# A nanobody against a Salinicola DUF2782 protein

The starting design was a nanobody that sat across the strands and an adjoining loop of a DUF2782 domain-containing protein from Salinicola. Nothing here was measured: structures and outcomes alike were computed.

Target sequence: MARWPRTTLLLTVLLIGGLSLPAFGQSAVQPRITSQQDDQRTIDEYRVNGKLYAIRIAPNDGKAYFLYDDNGDGDFKRIDAPSVPVPDWVQND

Starting nanobody: QLQLVESGGGLVQAGGSMRLSCAASRNLGLQRVGWHRQAPGKQRELVAKILIDRTKYADSVKGRFTISRDNTKNTVYLQMNSLKVEDTAVYYCAASEDATDYTYWGQGTQVTVSS

Here is the predicted structure of the unmutated complex.
């Protein structure tokens, strides 16, 4: 009546299964983007941890640009580029 | 056309407080808004600015002045505390449609701080 020798198979599966668990905090930081439209443009607000760090202005008939606060002092500069990085100052905490 | 009207200026003793208001003719939610001042014989200077929920202050007013906005009233405020004689100036509200120079200006309101 040796119909249940499953202890050996379960131990092997558990070791492999434990190593395959997803790691927390491996994802790249992604901004929360909220969009709105006025009559001449799309405006996208970029936030990480609730902190606004960039605004993308996309005119209906022109090139998009960013208003970007690179150091967190509240001074937004115009950046004429297709993207801006997530700055370090919003990633603290 | 965006129109800006300042109010709340006047005479105040040093150490006192005053609140300026900048009423806009339409929604300011996406525009950069700033308070500027010009004392007699001096260049106009930025005092405080607000863009959405981000603020910046001139060093001379940090900890004494607070800029805020109420989008339901299309109004930006400048709360001025611990006023000094050197805060005497005409205060202007200004708004920008984009990242460039301020395009729209109010008429100004006089603030006079007496010793």
């Amino acid at each position: 009546m040796a119909r249940w020798p499953r202890t050996t198979l379960l131990l092997t599966v558990l070791l492999i299964g434990g190593l395959s668990l997803p790691a927390f905090g491996q994802s790249a930081v992604q901004p929360r983007i909220t969009s709105q439209q006025d009559d001449q443009r799309t405006i996208d607000e970029y936030r990480v941890n609730g902190k606004l760090y960039a605004i993308r202005i996309a005119p209906n008939d022109g090139k998009a640009y960013f208003l970007y606060d690179d150091n967190g002092d509240g001074d937004f500069k115009r950046i004429d580029a297709p993207s801006v990085p997530v700055p370090d100052w919003v990633q603290n905490d | 056309q965006l129109q800006l009207v300042e109010s709340g200026g006047g005479l105040v003793q040093a150490g006192g407080s005053m609140r300026l208001s900048c009423a806009a003719s339409r929604n300011l939610g996406l525009q950069r808004v700033g308070w500027h001042r010009q004392a007699p014989g001096k260049q106009r200077e930025l005092v405080a600015k607000i863009l959405i929920d981000r603020t910046k202050y001139a060093d001379s007013v940090k900890g004494r002045f607070t800029i805020s906005r109420d989008n339901t009233k299309n109004t930006v405020y400048l709360q001025m505390n611990s006023l000094k004689v050197e805060d005497t100036a005409v205060y202007y509200c200004a708004a920008s449609e984009d990242a460039t120079d301020y395009t729209y200006w109010g008429q100004g309101t006089q603030v006079t701080v007496s010793s």

Numbering runs sequentially along each chain, without an antibody scheme. CDR2 supplied most of the interface, setting L51 and I52 against a hydrophobic patch while K49, D53, R54 and K56 formed salt bridges around it. CDR1 and CDR3 made lighter contact.

## The hydrophobic patch and its flanks

We begin with L51M, at a leucine that rested on target I55 and F76. It came out behind the start in the prediction. Methionine kept only F76, and binder A99 lost target L67, suggesting that the unbranched chain fitted less snugly.

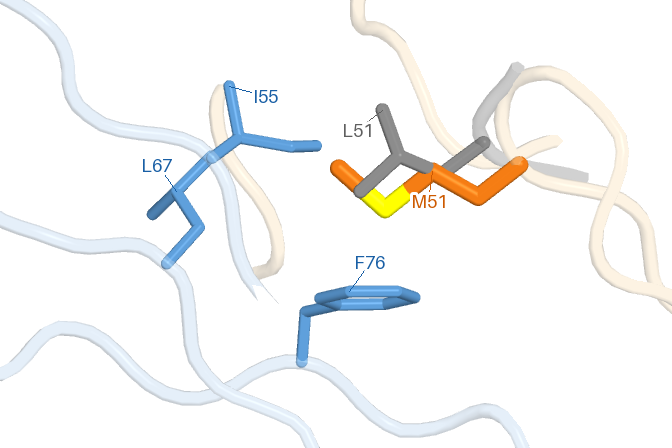
L51M is shown with the old side chain gray, the new one orange, and target I55, L67 and F76 blue. In every panel, a dashed line is a polar contact in that particular model; the text goes by what most predictions agree on, which may be fewer bonds.

L51I replaced the same leucine with its isomer. This variant came out ahead and became the running best. Isoleucine held both I55 and F76, while binder A99 gained target Y65. Branching nearer the backbone may have suited the patch.

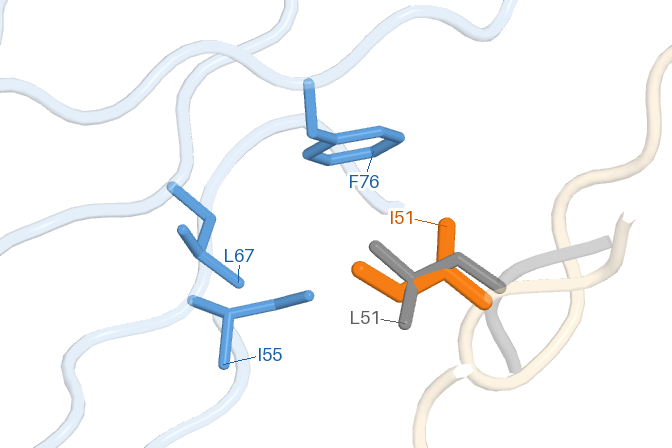
L51I is shown beside target I55, L67 and F76.

In CDR3, A99L enlarged an alanine that touched target Y65 and R78. The prediction put it about level with the running best, so alanine stayed. Leucine lay on target I43 instead, and binder E97 lost its backbone hydrogen bond to target R41, apparently an even trade.

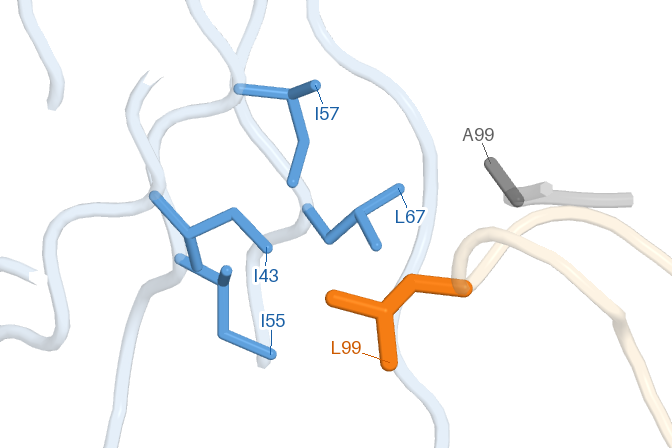
A99L appears with target I43, I55, I57 and L67, the old binder overlaid on the new pose.

Next, L28K and R32N changed CDR1. L28 lay against target D38 and made a backbone hydrogen bond to R41, while R32 grazed target L67. The pair fell far behind. Lysine only brushed D38, asparagine found no stable partner, and binder I51 and A99 lost packing, so the disturbance seemed to spread beyond CDR1.

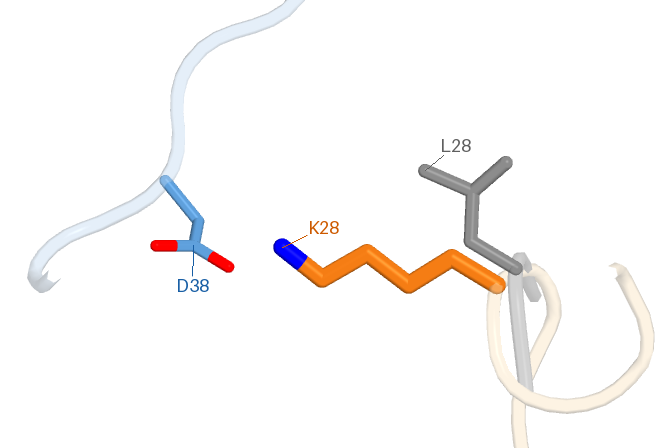
L28K appears with target D38, the old binder overlaid on the new pose.

## CDR2 and the target's strands

R26S, I52F and R54G came together. R26 had no lasting contact, and I52 lay on target E45, L52 and I55. R54 formed a salt bridge with target D69, hydrogen-bonded to the backbones of L52 and G72, and pressed against L52, F76 and W89. This variant trailed the running best by a wide margin and could not be placed reliably. Losing the arginine's network was a plausible cause, though the bulky phenylalanine may have contributed.

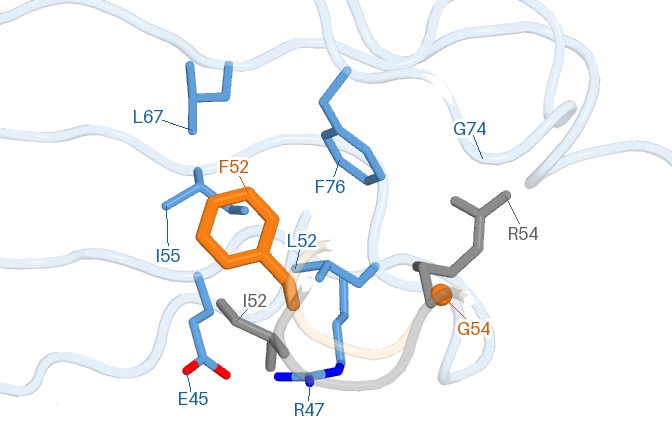
I52F and R54G are overlaid on the earlier pose, with target E45, R47, L52, I55 and F76.

I52R put a charge where isoleucine met target E45, L52 and I55. It came out behind. Arginine formed a salt bridge with E45 but gave up I55, and CDR3 lost target R41 and Y65 while gaining K77. The charge pair probably did not repay the lost packing.

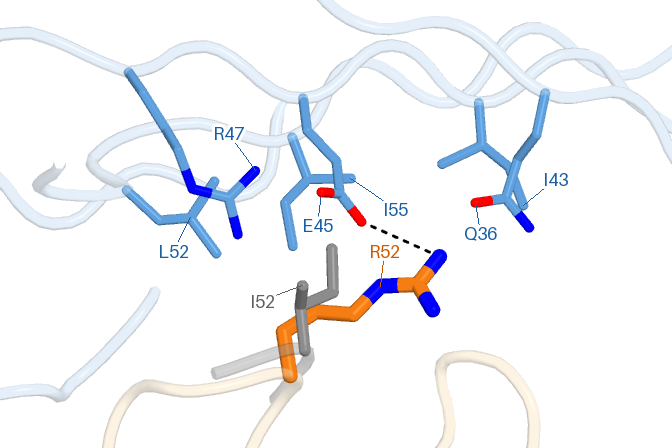
I52R is shown among target E45, R47, L52 and I55.

Another variant combined R32T, D53S and E97D. R32 skimmed target L67, D53 paired with target R47, and E97 made its backbone bond to target R41. The prediction placed it behind. That bond survived and binder K56 gained target G74, but threonine found no partner, serine lost the salt bridge, and binder A99 left target Y65 and R78. Those losses may have shared the blame.

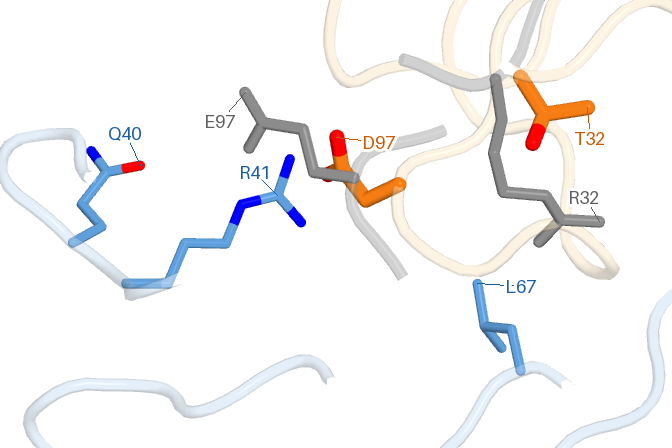
E97D and R32T are shown with target Q40, R41 and L67.

## Around the target's F76 loop

Now consider L30A, D98S and A99L. In the running best, L30 had no stable contact, D98 brushed target R41 and Y65, and A99 rested on target Y65 and R78. The trio came out ahead and was carried forward. A30 met target I43 and L99 settled on target L67, F76 and K77, although S98 had no regular partner and E97 lost its backbone bond. Since A99L alone had been level, any benefit from leucine seemed to depend on the accompanying substitutions.

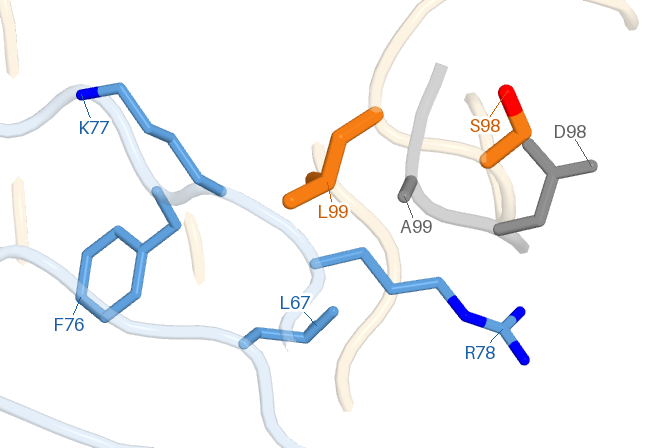
A99L and D98S appear with target L67, F76, K77 and R78, the old binder overlaid on the new pose.

K49N, R54K and L99G altered the lysine paired with target D75, the arginine anchored at target D69, and that newly seated leucine. Together they landed far behind. N49 lost the salt bridge, K54 kept only target F76, and G99 scarcely reached the surface. A new hydrogen bond from binder R32 to the F76 backbone evidently could not compensate.

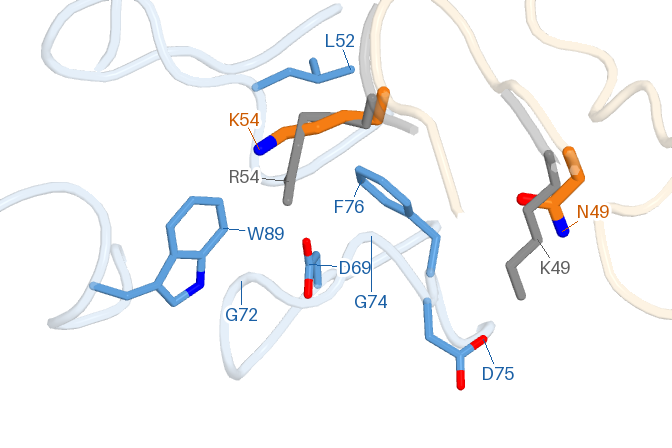
R54K and K49N are shown with target L52, D69, D75, F76 and W89.

I51V, D53L and T55A all fell within CDR2. I51 sat on target I55 and F76, D53 paired with target R47, and T55 grazed target D73 and G74. The variant came out far behind, with no dependable binding pose. A smaller hydrophobic side chain and a missing charge may both have mattered.

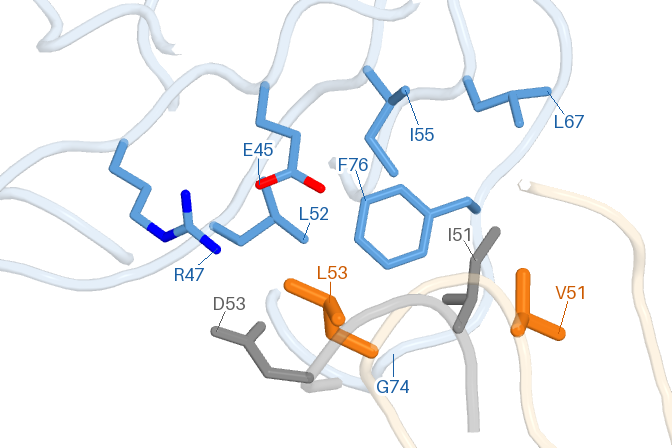
I51V and D53L are shown near target R47, L52, I55 and F76.

I51V was also combined with G29P and K49R, replacing a glycine that skimmed target I43 and the lysine paired with target D75. The prediction left this set far behind. Arginine kept the salt bridge and bonded to the backbone of target G74, but valine lost firm packing and proline made no lasting contact. Binder K56 also lost target D73, and L99 lost target K77. Valine may have been too short, though it was never tested alone.

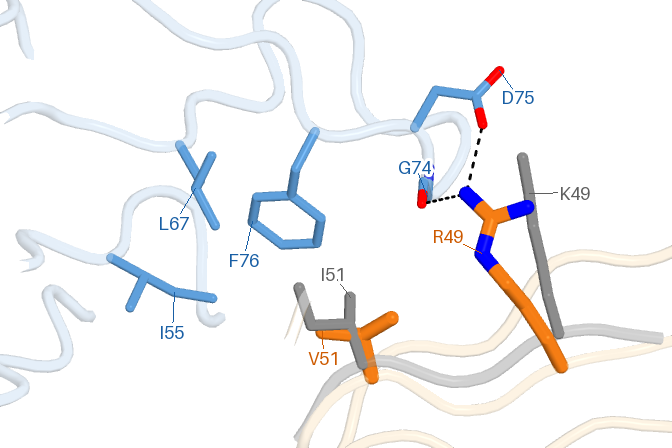
I51V and K49R are shown with target I55, G74, D75 and F76.

I51M and D53E lengthened the side chains facing the hydrophobic patch and target R47, respectively. They finished far behind, and no convincing pose emerged. Methionine had already fared poorly here, and glutamate's extra reach may have added to the mismatch.

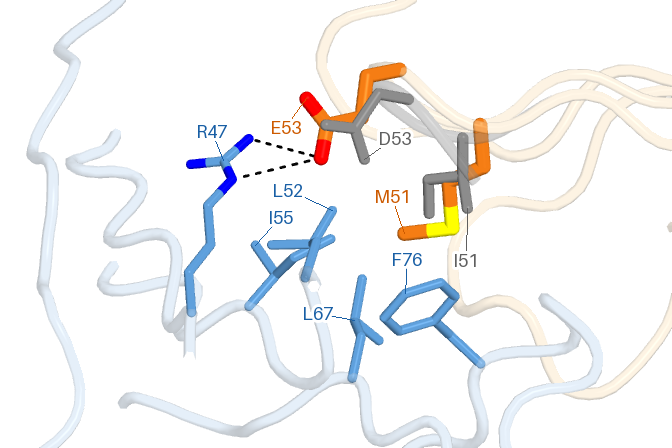
I51M and D53E are shown beside target R47, L52, I55, L67 and F76.

## CDR1 and CDR2

Q31L replaced a CDR1 glutamine that had no regular contact with the target. It came out ahead and joined the running best. Leucine had no such contact either, so the contacts did not explain the gain.

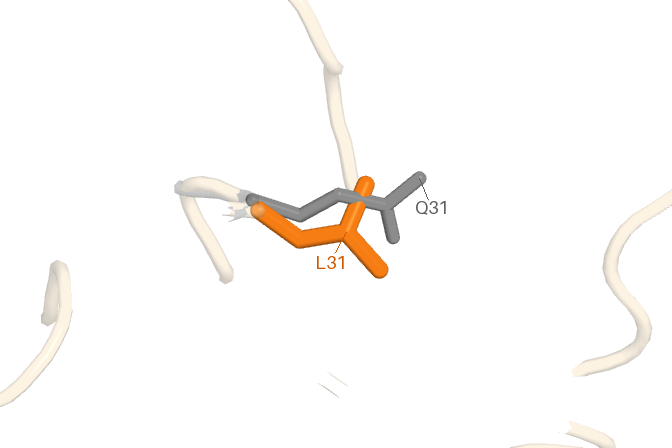
Q31L is shown with no target residue near enough to draw.

R54A trimmed the arginine that reached target L52, D69, G72, F76 and W89. The prediction put it behind. Alanine retained only F76, and this single substitution supported the inference that arginine's length, charge and hydrogen bonding suited the site.

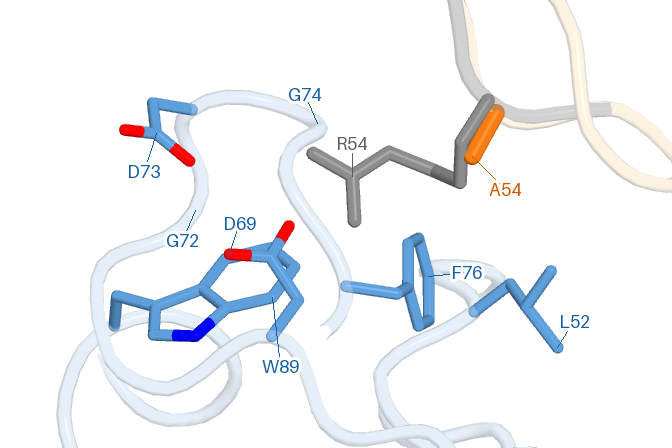
R54A is shown among target L52, D69, G72, F76 and W89.

R54I changed that arginine alongside I52L, at the isoleucine lying on target E45, L52 and I55. This pair dropped far behind and had no trustworthy placement. Isoleucine could not supply arginine's polar bonds, a likely cost, but the share due to I52L remained unknown.

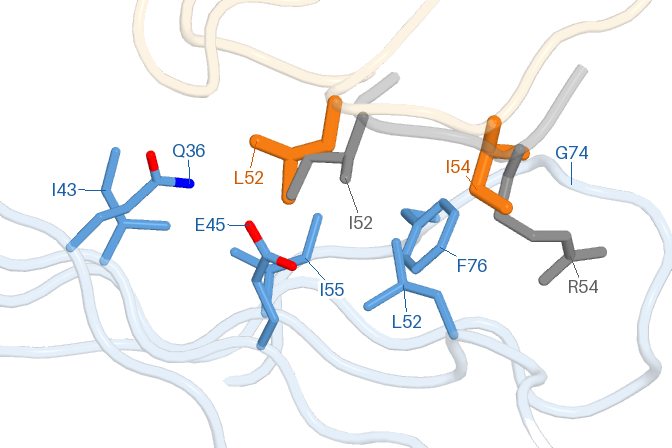
R54I and I52L are shown with target E45, L52, I55, G74 and F76.

## CDR3 and the hydrophobic patch

S96Y and L99Y introduced two tyrosines. S96 had no stable partner, while L99 lay on target L67, F76 and K77. The variant came out ahead, and both were kept. Y96 remained without a partner, but Y99 rested on target P59, hydrogen-bonded to D61 and made a backbone bond to Y65. Binder S98 gained target L67 and a backbone bond to R78. This reseating of CDR3 probably helped, though neither substitution was isolated.

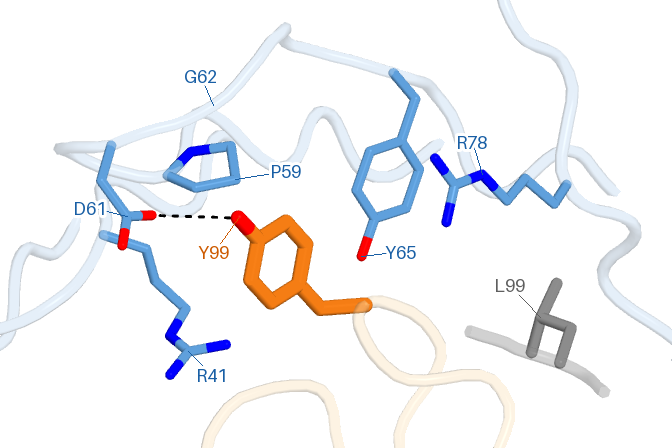
L99Y appears with target P59, D61, Y65 and R78, the old binder overlaid on the new pose.

I51G removed the side chain resting on target I55 and F76. It came out far behind the running best, without a reliable pose. Glycine presumably left a cavity and loosened CDR2.

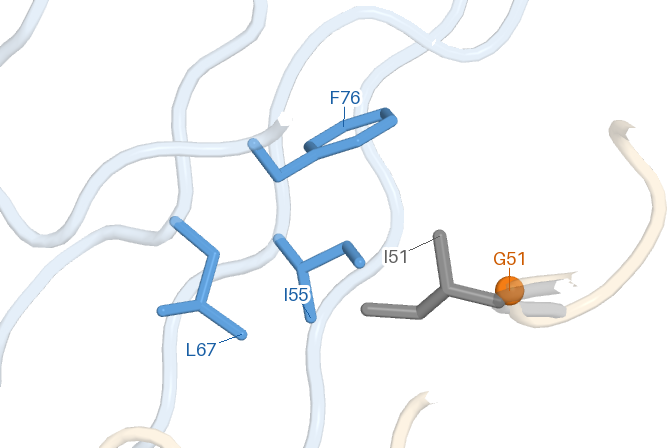
I51G is overlaid on the earlier pose, with target I55, L67 and F76.

## The whole interface

The best design overall carried L30A, Q31L, L51I, S96Y, D98S and A99Y, and came out far ahead of the start in the prediction.

Final sequence: QLQLVESGGGLVQAGGSMRLSCAASRNLGALRVGWHRQAPGKQRELVAKIIIDRTKYADSVKGRFTISRDNTKNTVYLQMNSLKVEDTAVYYCAAYESYTDYTYWGQGTQVTVSS

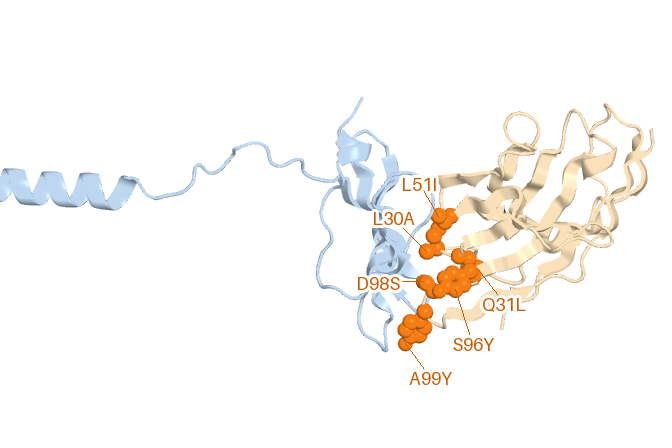
The final complex shows the target in pale blue and the binder in pale orange, with side chains that differ from the start as orange spheres.

So what did this target want? The predictions favored a hydrophobic center in CDR2, with isoleucines at binder positions 51 and 52 covering target L52, I55 and F76. Around it they favored complementary charges: K49 and K56 facing target D75 and D73, D53 facing target R47, and R54 reaching target D69 and the nearby backbone.

On the flanks, the favored combination placed a small A30 on target I43, E97 opposite target R41, and hydrogen-bonding S98 and Y99 near target Y65. Designs fared worse with methionine or a smaller residue at 51, arginine at 52, or any tested replacement of D53 or R54, although several of those substitutions were seen only in combination.